# A minibinder on the helices of ribosome-recycling factor

The surface this binder covered was a stretch of helices on ribosome-recycling factor from Legionella pneumophila. It was rich in charge, with a run of arginines interspersed with acidic residues, a histidine and a few small hydrophobic side chains. All structures and binding effects here were computed, not measured, and may be mistaken.

Target sequence: MINEIKQDSEKRMKKTIEALHTDMSKIRTGRANASLLDHVMVDYYGSPTPLSQVANITTSDSRTILVTPWEKSMVAAIEKAILNSDLGLNPATAGTAIRVPMPPLTEERRKELIKVVRHEGEQGRVSIRNIRRDANNQLKELVKEKAISEDDERRAAEAIQKLTDRYISEVDAVLAEKEKDLMEI

Starting minibinder, 63 residues: MTKEEFLAEFASQAIELGAPEALEFAEEAYRRAEEAGDDLSDDEFEQRFEQEYLELRRESLRQ

Predicted structure:
């Protein structure tokens, strides 16, 4: 009973951290990511074709996407498609490799994204505190049913609080890492 | 706990500590939680306050 409450609480707190990581991954920094080009369409012999089907898309470093066409004759069409995509990207070709440097975030956009990151973090903290509240309510019910003693409840609540503190610290660590990434541009 | 003590404790824990607008949102969230009812336990009040605070902050980010 108590061990199940503690295990369920930690499982839910871990899920909160996973969701936070997922939400952070959706926040664009100035770092290169091949998925930025997922919607770019290229004129392939008269047919609109996704860029990923006519080129290998990787990152050459943290700020540059590398596009290597499967066919050397497609370089100009791919450059034109990237330039015309309204992503604000300016490809630069060296031979058959197309380098797409990431533009820096404007200072205004960076400030906005920091506010979003901090909001997501507060949501994570609130979720973890709600899990603690649910666990504590379950412990109160067990005492009311006389399934555990008040002393058992007190010790279990202390364990739940320690879990809470640990996962709150994990939220802070995730935020610090994301804020660092935003500042590196 | 008084309103002032509640908000001071919130400010000490908030990730957005030091942002002047956070206190304004916290004061409005407090007012909304009070409107939710006089029968809320301390935990229920804190939970409702946190929900209202997050909603106010989310709305401000949409500008």
């Amino acid at each position: 009973m108590i061990n199940e409450i503690k295990q369920d609480s930690e499982k839910r707190m871990k899920k909160t951290i996973e969701a936070l990581h997922t939400d952070m991954s959706k926040i664009r920094t100035g770092r290169a990511n091949a998925s930025l080009l997922d919607h770019v369409m290229v004129d392939y012999y008269g047919s609109p074709t996704p860029l990923s089907q006519v080129a290998n898309i990787t990152t050459s470093d943290s700020r540059t996407i590398l596009v290597t066409p499967w066919e050397k004759s497609m370089v100009a069409a791919i450059e034109k498609a990237i330039l015309n995509s309204d992503l604000g990207l300016n490809p630069a070709t060296a031979g058959t490799a197309i380098r797409v440097p990431m533009p820096p975030l404007t200072e205004e956009r960076r400030k906005e994204l920091i506010k979003v990151v901090r909001h997501e973090g507060e949501q994570g903290r609130v979720s973890i505190r709600n899990i603690r509240r649910d666990a504590n309510n379950q412990l109160k019910e067990l005492v009311k049913e006389k399934a555990i003693s008040e002393d058992d409840e007190r010790r279990a609540a202390e364990a739940i609080q320690k879990l809470t503190d640990r996962y709150i610290s994990e939220v802070d660590a995730v935020l610090a890492e994301k804020e660092k990434d935003l500042m590196e541009i | 706990m008084t309103k002032e003590e509640f908000l001071a404790e919130f400010a000490s824990q908030a990730i957005e500590l030091g942002a002047p607008e956070a206190l304004e949102f916290a004061e409005e969230a407090y007012r909304r939680a009070e409107e939710a009812g006089d029968d809320l336990s301390d935990d229920e009040f804190e939970q409702r306050f946190e929900q209202e605070y997050l909603e106010l902050r989310r709305e401000s980010l949409r500008q």

The binder met the target with its first and third helices. Each mutant was made from the best design so far, called the working design, and ranked against it.

## Helices 1 and 3 along the arginines

The first mutant, Q47Y, put a tyrosine on binder helix 3 in place of a glutamine that rested against the target's N130 and hydrogen-bonded to it. The variant's predicted affinity for the target decreased. No reliable bound structure emerged, so the tyrosine's contacts were unknown. A rigid ring may have been a poor substitute for a flexible amide at this polar spot.

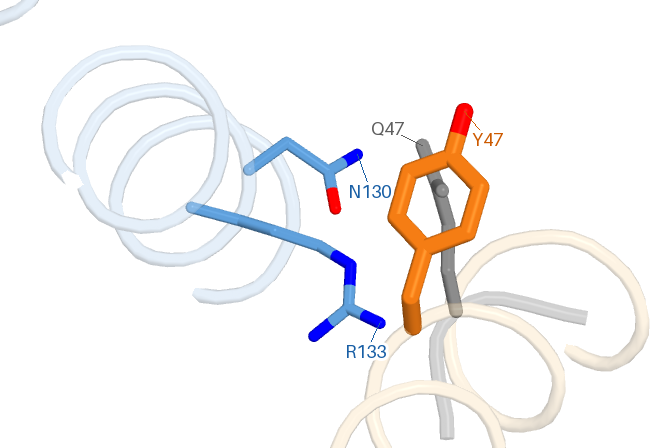
Q47Y near target N130 and R133, with the old side chain in gray, the new one in orange and target residues in blue. Only one of the repeated predictions is pictured each time, with dashes for its possible hydrogen bonds; the text follows the consensus of the predictions, so the two can differ.

On helix 1, I15M replaced an isoleucine nestled among the target's R118, G121, R125 and L175. Binding was predicted to weaken relative to the working design, and the mutant could not be placed with confidence. Methionine is also hydrophobic, but the compact, branched shape of isoleucine may have fitted this patch better.

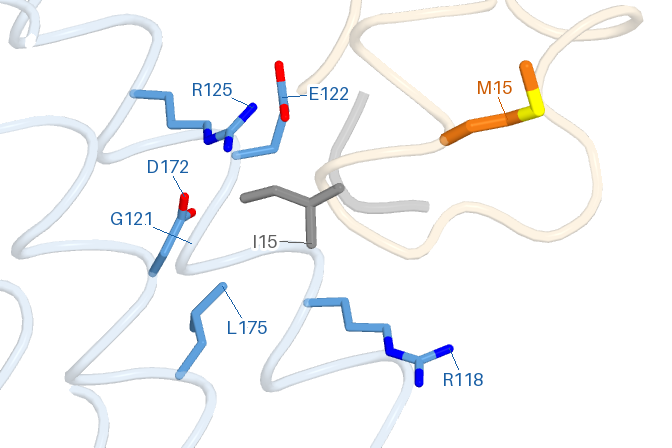
I15M overlaid on the earlier design's pose, with target R118, G121, R125 and L175.

E50F changed a helix 3 glutamate that lay against the target's V126 and formed salt bridges with R129 and R133. Its computed effect on binding was unfavorable. The bound arrangement was uncertain, but phenylalanine cannot form a salt bridge, and any hydrophobic contact with V126 probably failed to repay that loss.

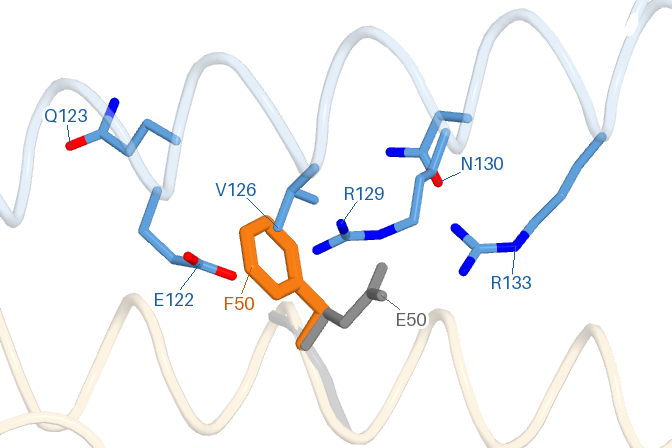
E50F superimposed on the earlier pose, near target V126, R129 and R133.

F10I swapped out a helix 1 phenylalanine that only grazed the target's E122. Put simply, the edit was expected to make the binder stick less tightly. It yielded no dependable complex, and so faint a contact did not explain the result. The ring may have helped support the binder's own fold.

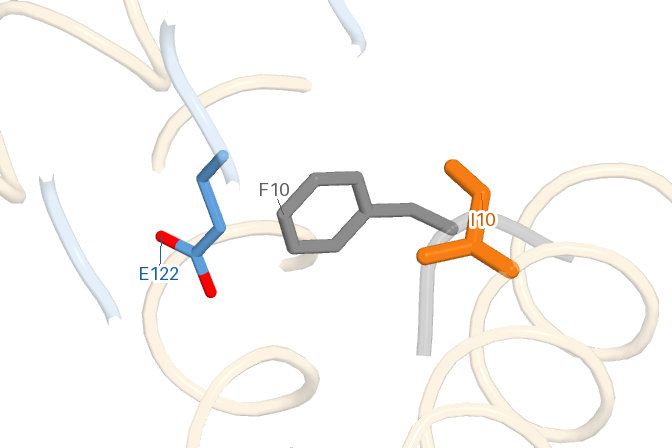
F10I beside target E122.

Q47D returned to the binder glutamine that hydrogen-bonded to the target's N130. According to the structural model, the edit decreased binding, and the binder's placement was again unresolved. An acid might seem a natural choice near arginines, but aspartate is shorter than glutamine and cannot donate a hydrogen bond. Together with Q47Y, this suggested that glutamine's particular reach and shape suited the position.

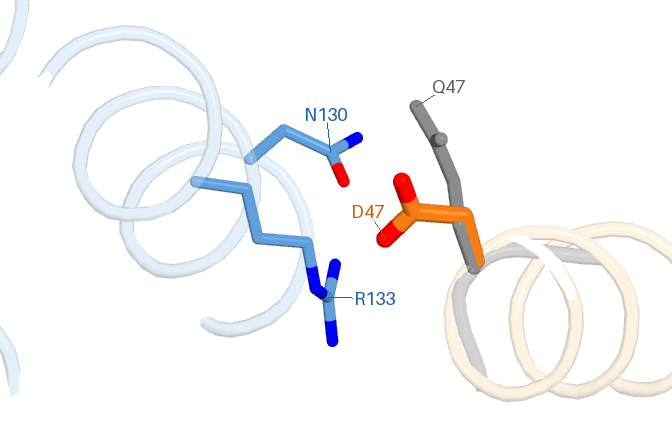
Q47D laid over the earlier pose, with target N130 and R133.

I15N + E46R altered both contact helices. The binder's I15 sat in the patch around target G121 and L175, while its E46 leaned on target R133 in a salt bridge. The variant's modelled affinity decreased, with no trustworthy structure to inspect. Making a hydrophobic contact polar could have hurt, as could pointing a positive charge at an arginine, and the effects could not be separated.

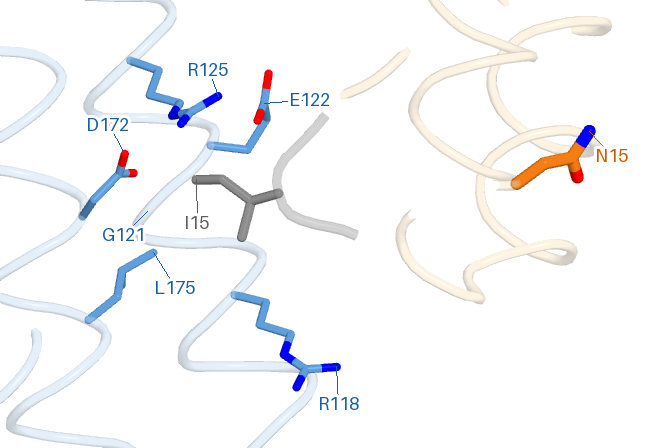
The I15N edit on the earlier pose, among target R118, G121, R125 and L175.

## The loop and the edges of the site

A19D + R58K combined an edit to a loop alanine, which had no lasting target contact, with one to a helix 3 arginine that brushed the target's H119. The predicted binding improved relative to the working design, and both edits were carried forward. D19 still had no steady partner and K58 still only brushed H119, so the contacts offered no explanation. Extra negative charge may have suited the arginine-rich surface, but neither edit could be credited alone.

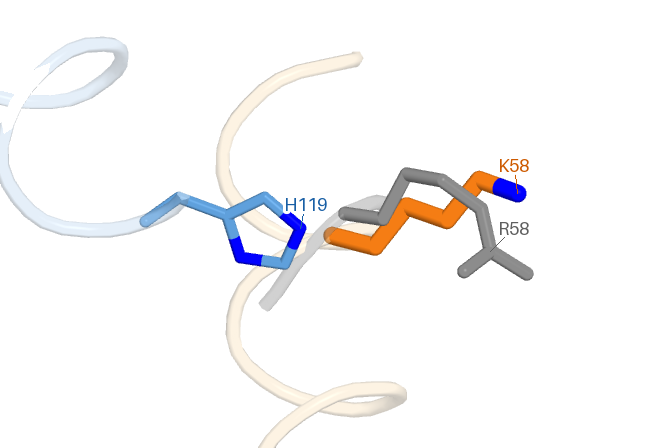
The R58K edit next to target H119.

Q13R + D19G changed a helix 1 glutamine, by now in only light contact with the target's R125, and the unpartnered loop aspartate. The pair's predicted effect on binding was unfavorable. The binder's R13 made a backbone hydrogen bond to R125 but brought its positive charge close to target R125 and R129. G19 skimmed the target's R118, and binder E46 gained packing against R133. Repulsion, the lost acid or a looser loop could each have outweighed those gains.

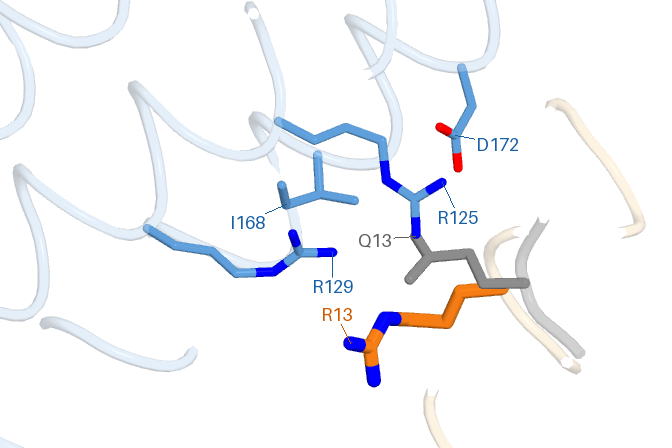
The Q13R edit with target R125, R129, I168 and D172.

Near the end of helix 3, L61F enlarged a leucine that rested on the target's K115 and H119. In plain terms, the binder was predicted to hold on less tightly. Phenylalanine touched the same residues, so the contacts did not reveal why. Its flat ring perhaps fitted them less comfortably than leucine did.

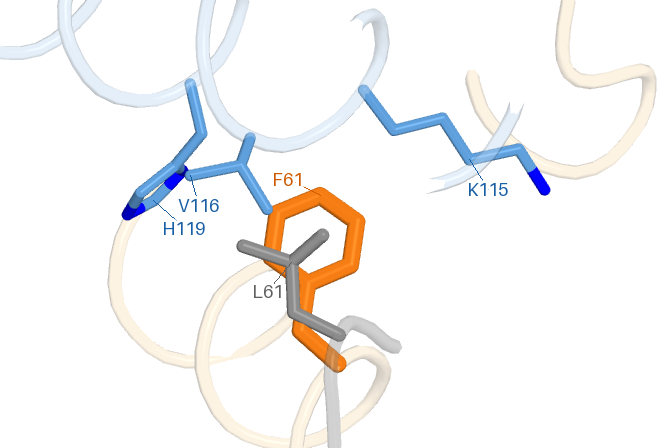
L61F beside target K115, V116 and H119.

F10E + E46D replaced the binder phenylalanine that grazed target E122 and shortened the glutamate that now formed salt bridges with target R132 and R133. According to the model, binding decreased sharply, and no convincing bound arrangement was found. E10 may have disturbed the fold or been repelled by E122, while D46 may have kept the charge but lacked the reach. The share belonging to each edit was unknown.

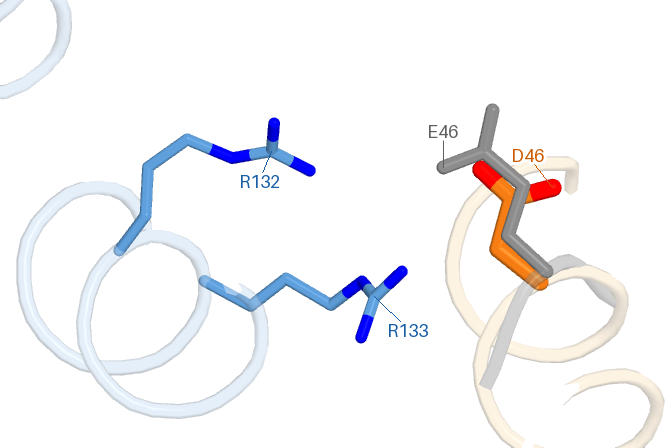
The E46D edit overlaid on the earlier pose, with target R132 and R133.

## Helix 3 around the target's H119

R57E reversed the charge of a binder arginine that lay against the target's H119. The variant's predicted affinity increased, and it became the working design. E57 kept the packing and added a hydrogen bond to H119. The binder also shifted on the target: its F6 settled against R129, its D19 formed a salt bridge with R118, and its E9 came near the similarly charged D165. Glutamate can accept a hydrogen bond from histidine, which likely helped, although the benefit may have been spread across the shifted interface.

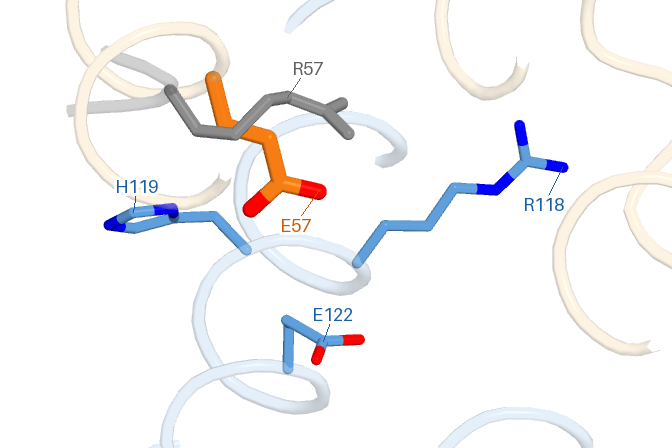
R57E with target R118, H119 and E122.

E57L then exchanged that glutamate, with its hydrogen bond to target H119, for leucine. The computed binding weakened relative to the working design. L57 lay against the target's H119 and E122 but could not form the hydrogen bond. Elsewhere, binder E21 lost a salt bridge with K115, binder L54 lost its packing against H119, and binder E16 approached the acidic D172. Both mutants at position 57 suggested that a polar partner for the histidine was worth more than packing alone.

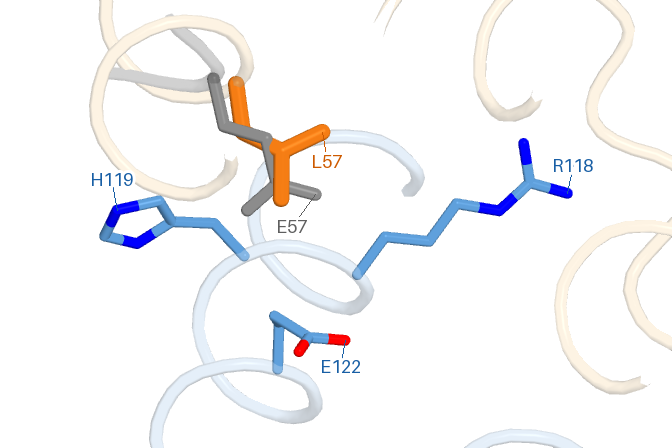
E57L with target R118, H119 and E122.

L54S + S60T changed a binder leucine that spanned the target's H119, E122 and Q123, along with a serine that just reached target K115. The predicted effect was strongly unfavorable. S54 kept only glancing contact with H119 and Q123, T60 remained marginal, and binder Q47 lost its hydrogen bond to N130. The missing bulk of leucine was the likelier cause, since serine covers much less surface, though neither edit was tested alone.

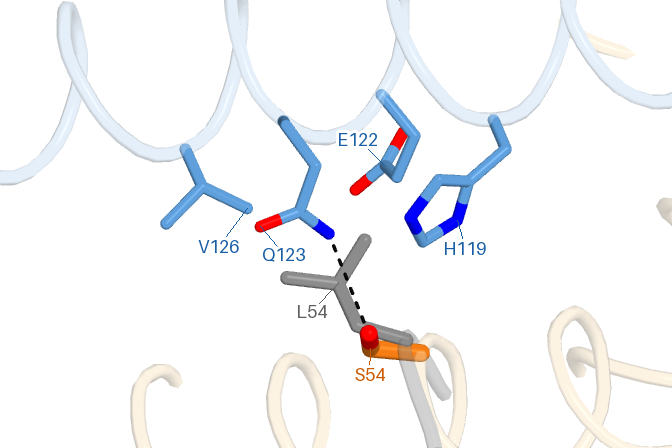
The L54S edit among target H119, E122, Q123 and V126.

## Helix 3 around the target's R133

D43I put isoleucine in place of an aspartate early in binder helix 3 that sat against the target's R133. Put simply, the binder was expected to stick far less tightly. I43 still touched R133, but helix 1 changed: F6 lost its packing against target R129, F10 lost its packing against E122, and E9 moved away from D165. The aspartate may have offered electrostatic attraction even without a salt bridge, or helped position the helices.

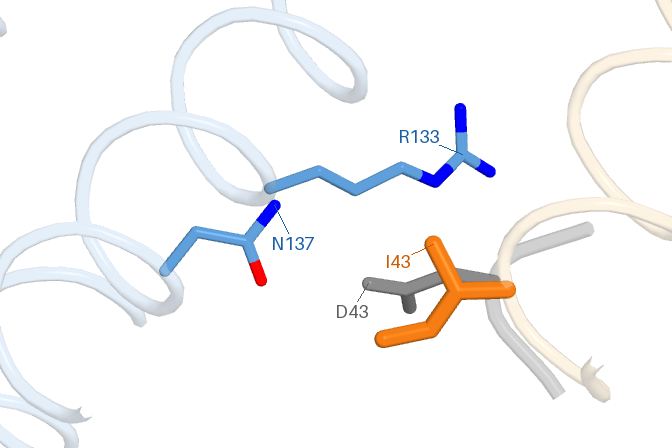
D43I near target R133 and N137.

D43V + K58L replaced the same aspartate beside R133, plus the binder lysine at the fringe of target H119. The structural model indicated a large decrease in binding. V43 stayed against R133 and L58 hardly met H119, while binder F6 again left R129 and E9 left D165. A contribution from K58L could not be excluded, but the resemblance to D43I suggested that branched hydrophobic residues were poor substitutes for this acid.

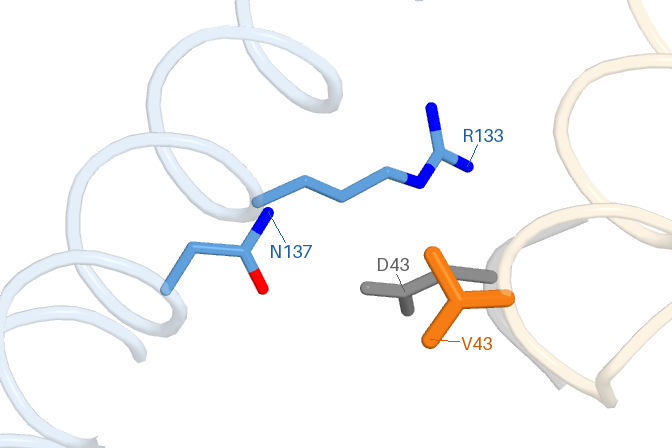
The D43V edit near target R133 and N137.

E50Y placed tyrosine at the binder glutamate that covered target V126 and paired with R129 and R133. Predicted affinity fell steeply, and the binder could not be reliably positioned. As with phenylalanine earlier, the likely problem was the loss of negative charge between the arginines, which a hydroxyl group could not replace.

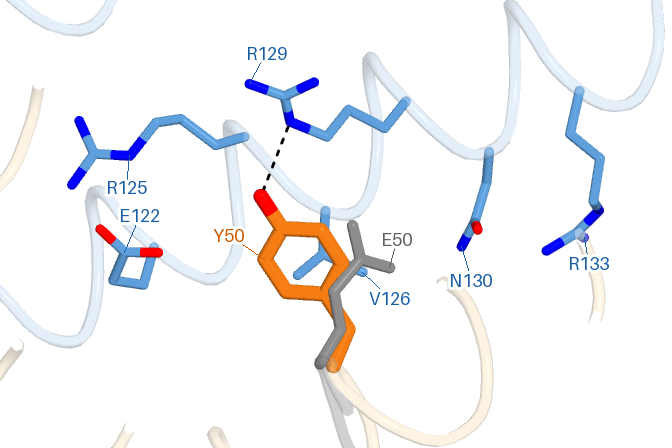
E50Y superimposed on the earlier pose, with target residues including V126, R129 and R133.

## The end of helix 1

L17R introduced arginine at a binder leucine that made only passing contact with the target's R118. Binding was predicted to improve relative to the working design, and the edit was kept. R17 lay against the target's D172, although it also sat near the positive R125. Binder E9 gained a salt bridge with R132 and a hydrogen bond to Q161, and binder K58 settled onto H119. Meanwhile, the binder's E21 lost its salt bridge with K115, and its Q47 lost the hydrogen bond to N130. Reaching an acidic residue and engaging E9 plausibly outweighed those costs.

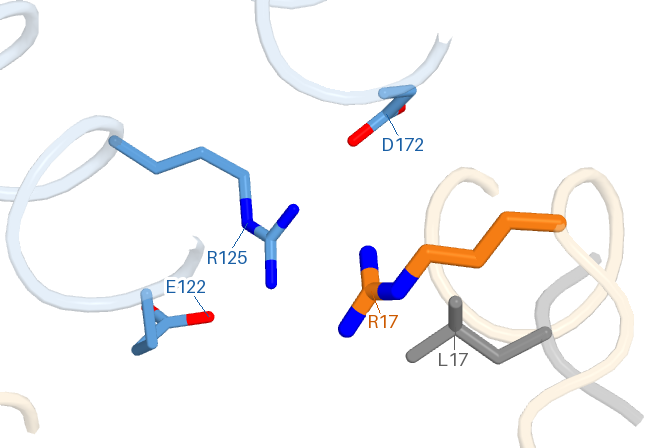
L17R with the old binder laid onto the new pose, showing target E122, R125 and D172.

## The whole interface

The best design of the series carried L17R + A19D + R57E + R58K. It ranked far above the start in predicted binding, and its interface was modelled with confidence.

Final sequence: MTKEEFLAEFASQAIERGDPEALEFAEEAYRRAEEAGDDLSDDEFEQRFEQEYLELEKESLRQ

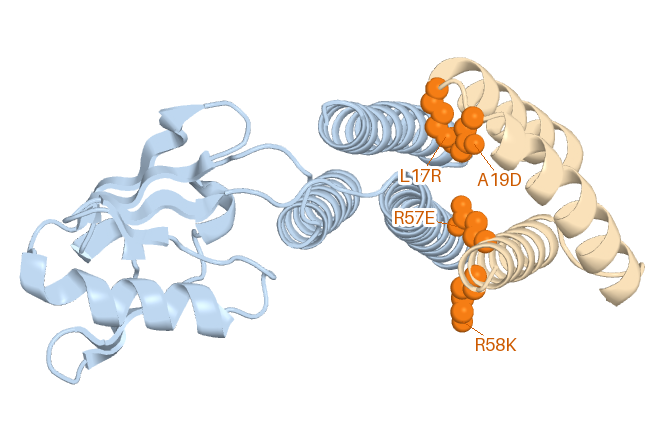
The final complex, with the target in pale blue, the binder in pale orange and side chains that differ from the start as orange spheres.

The predictions favored an acidic stretch of helix 3 facing the target's arginines: aspartate at binder position 43 against R133, glutamate at 46 for R132 and R133, and glutamate at 50 for R129 and R133. Glutamine was preferred to tyrosine or aspartate at 47. Farther along, they favored leucines at 54 and 61 to cover the surface around target H119, and a glutamate at 57 to hydrogen-bond to it.

On helix 1 and the loop, the favored design paired binder E9 with target R132 and Q161, and D19 with R118, while R17 reached D172. It kept phenylalanine at 10 and isoleucine at 15, although I15 was not among the final contacts. The predictions argued against aromatic residues at 47, 50 or 61 and against branched hydrophobic residues at 43. More tentatively, because those edits came in pairs, they also argued against shrinking position 54 or aiming a positive charge at the target's arginines from positions 13 or 46.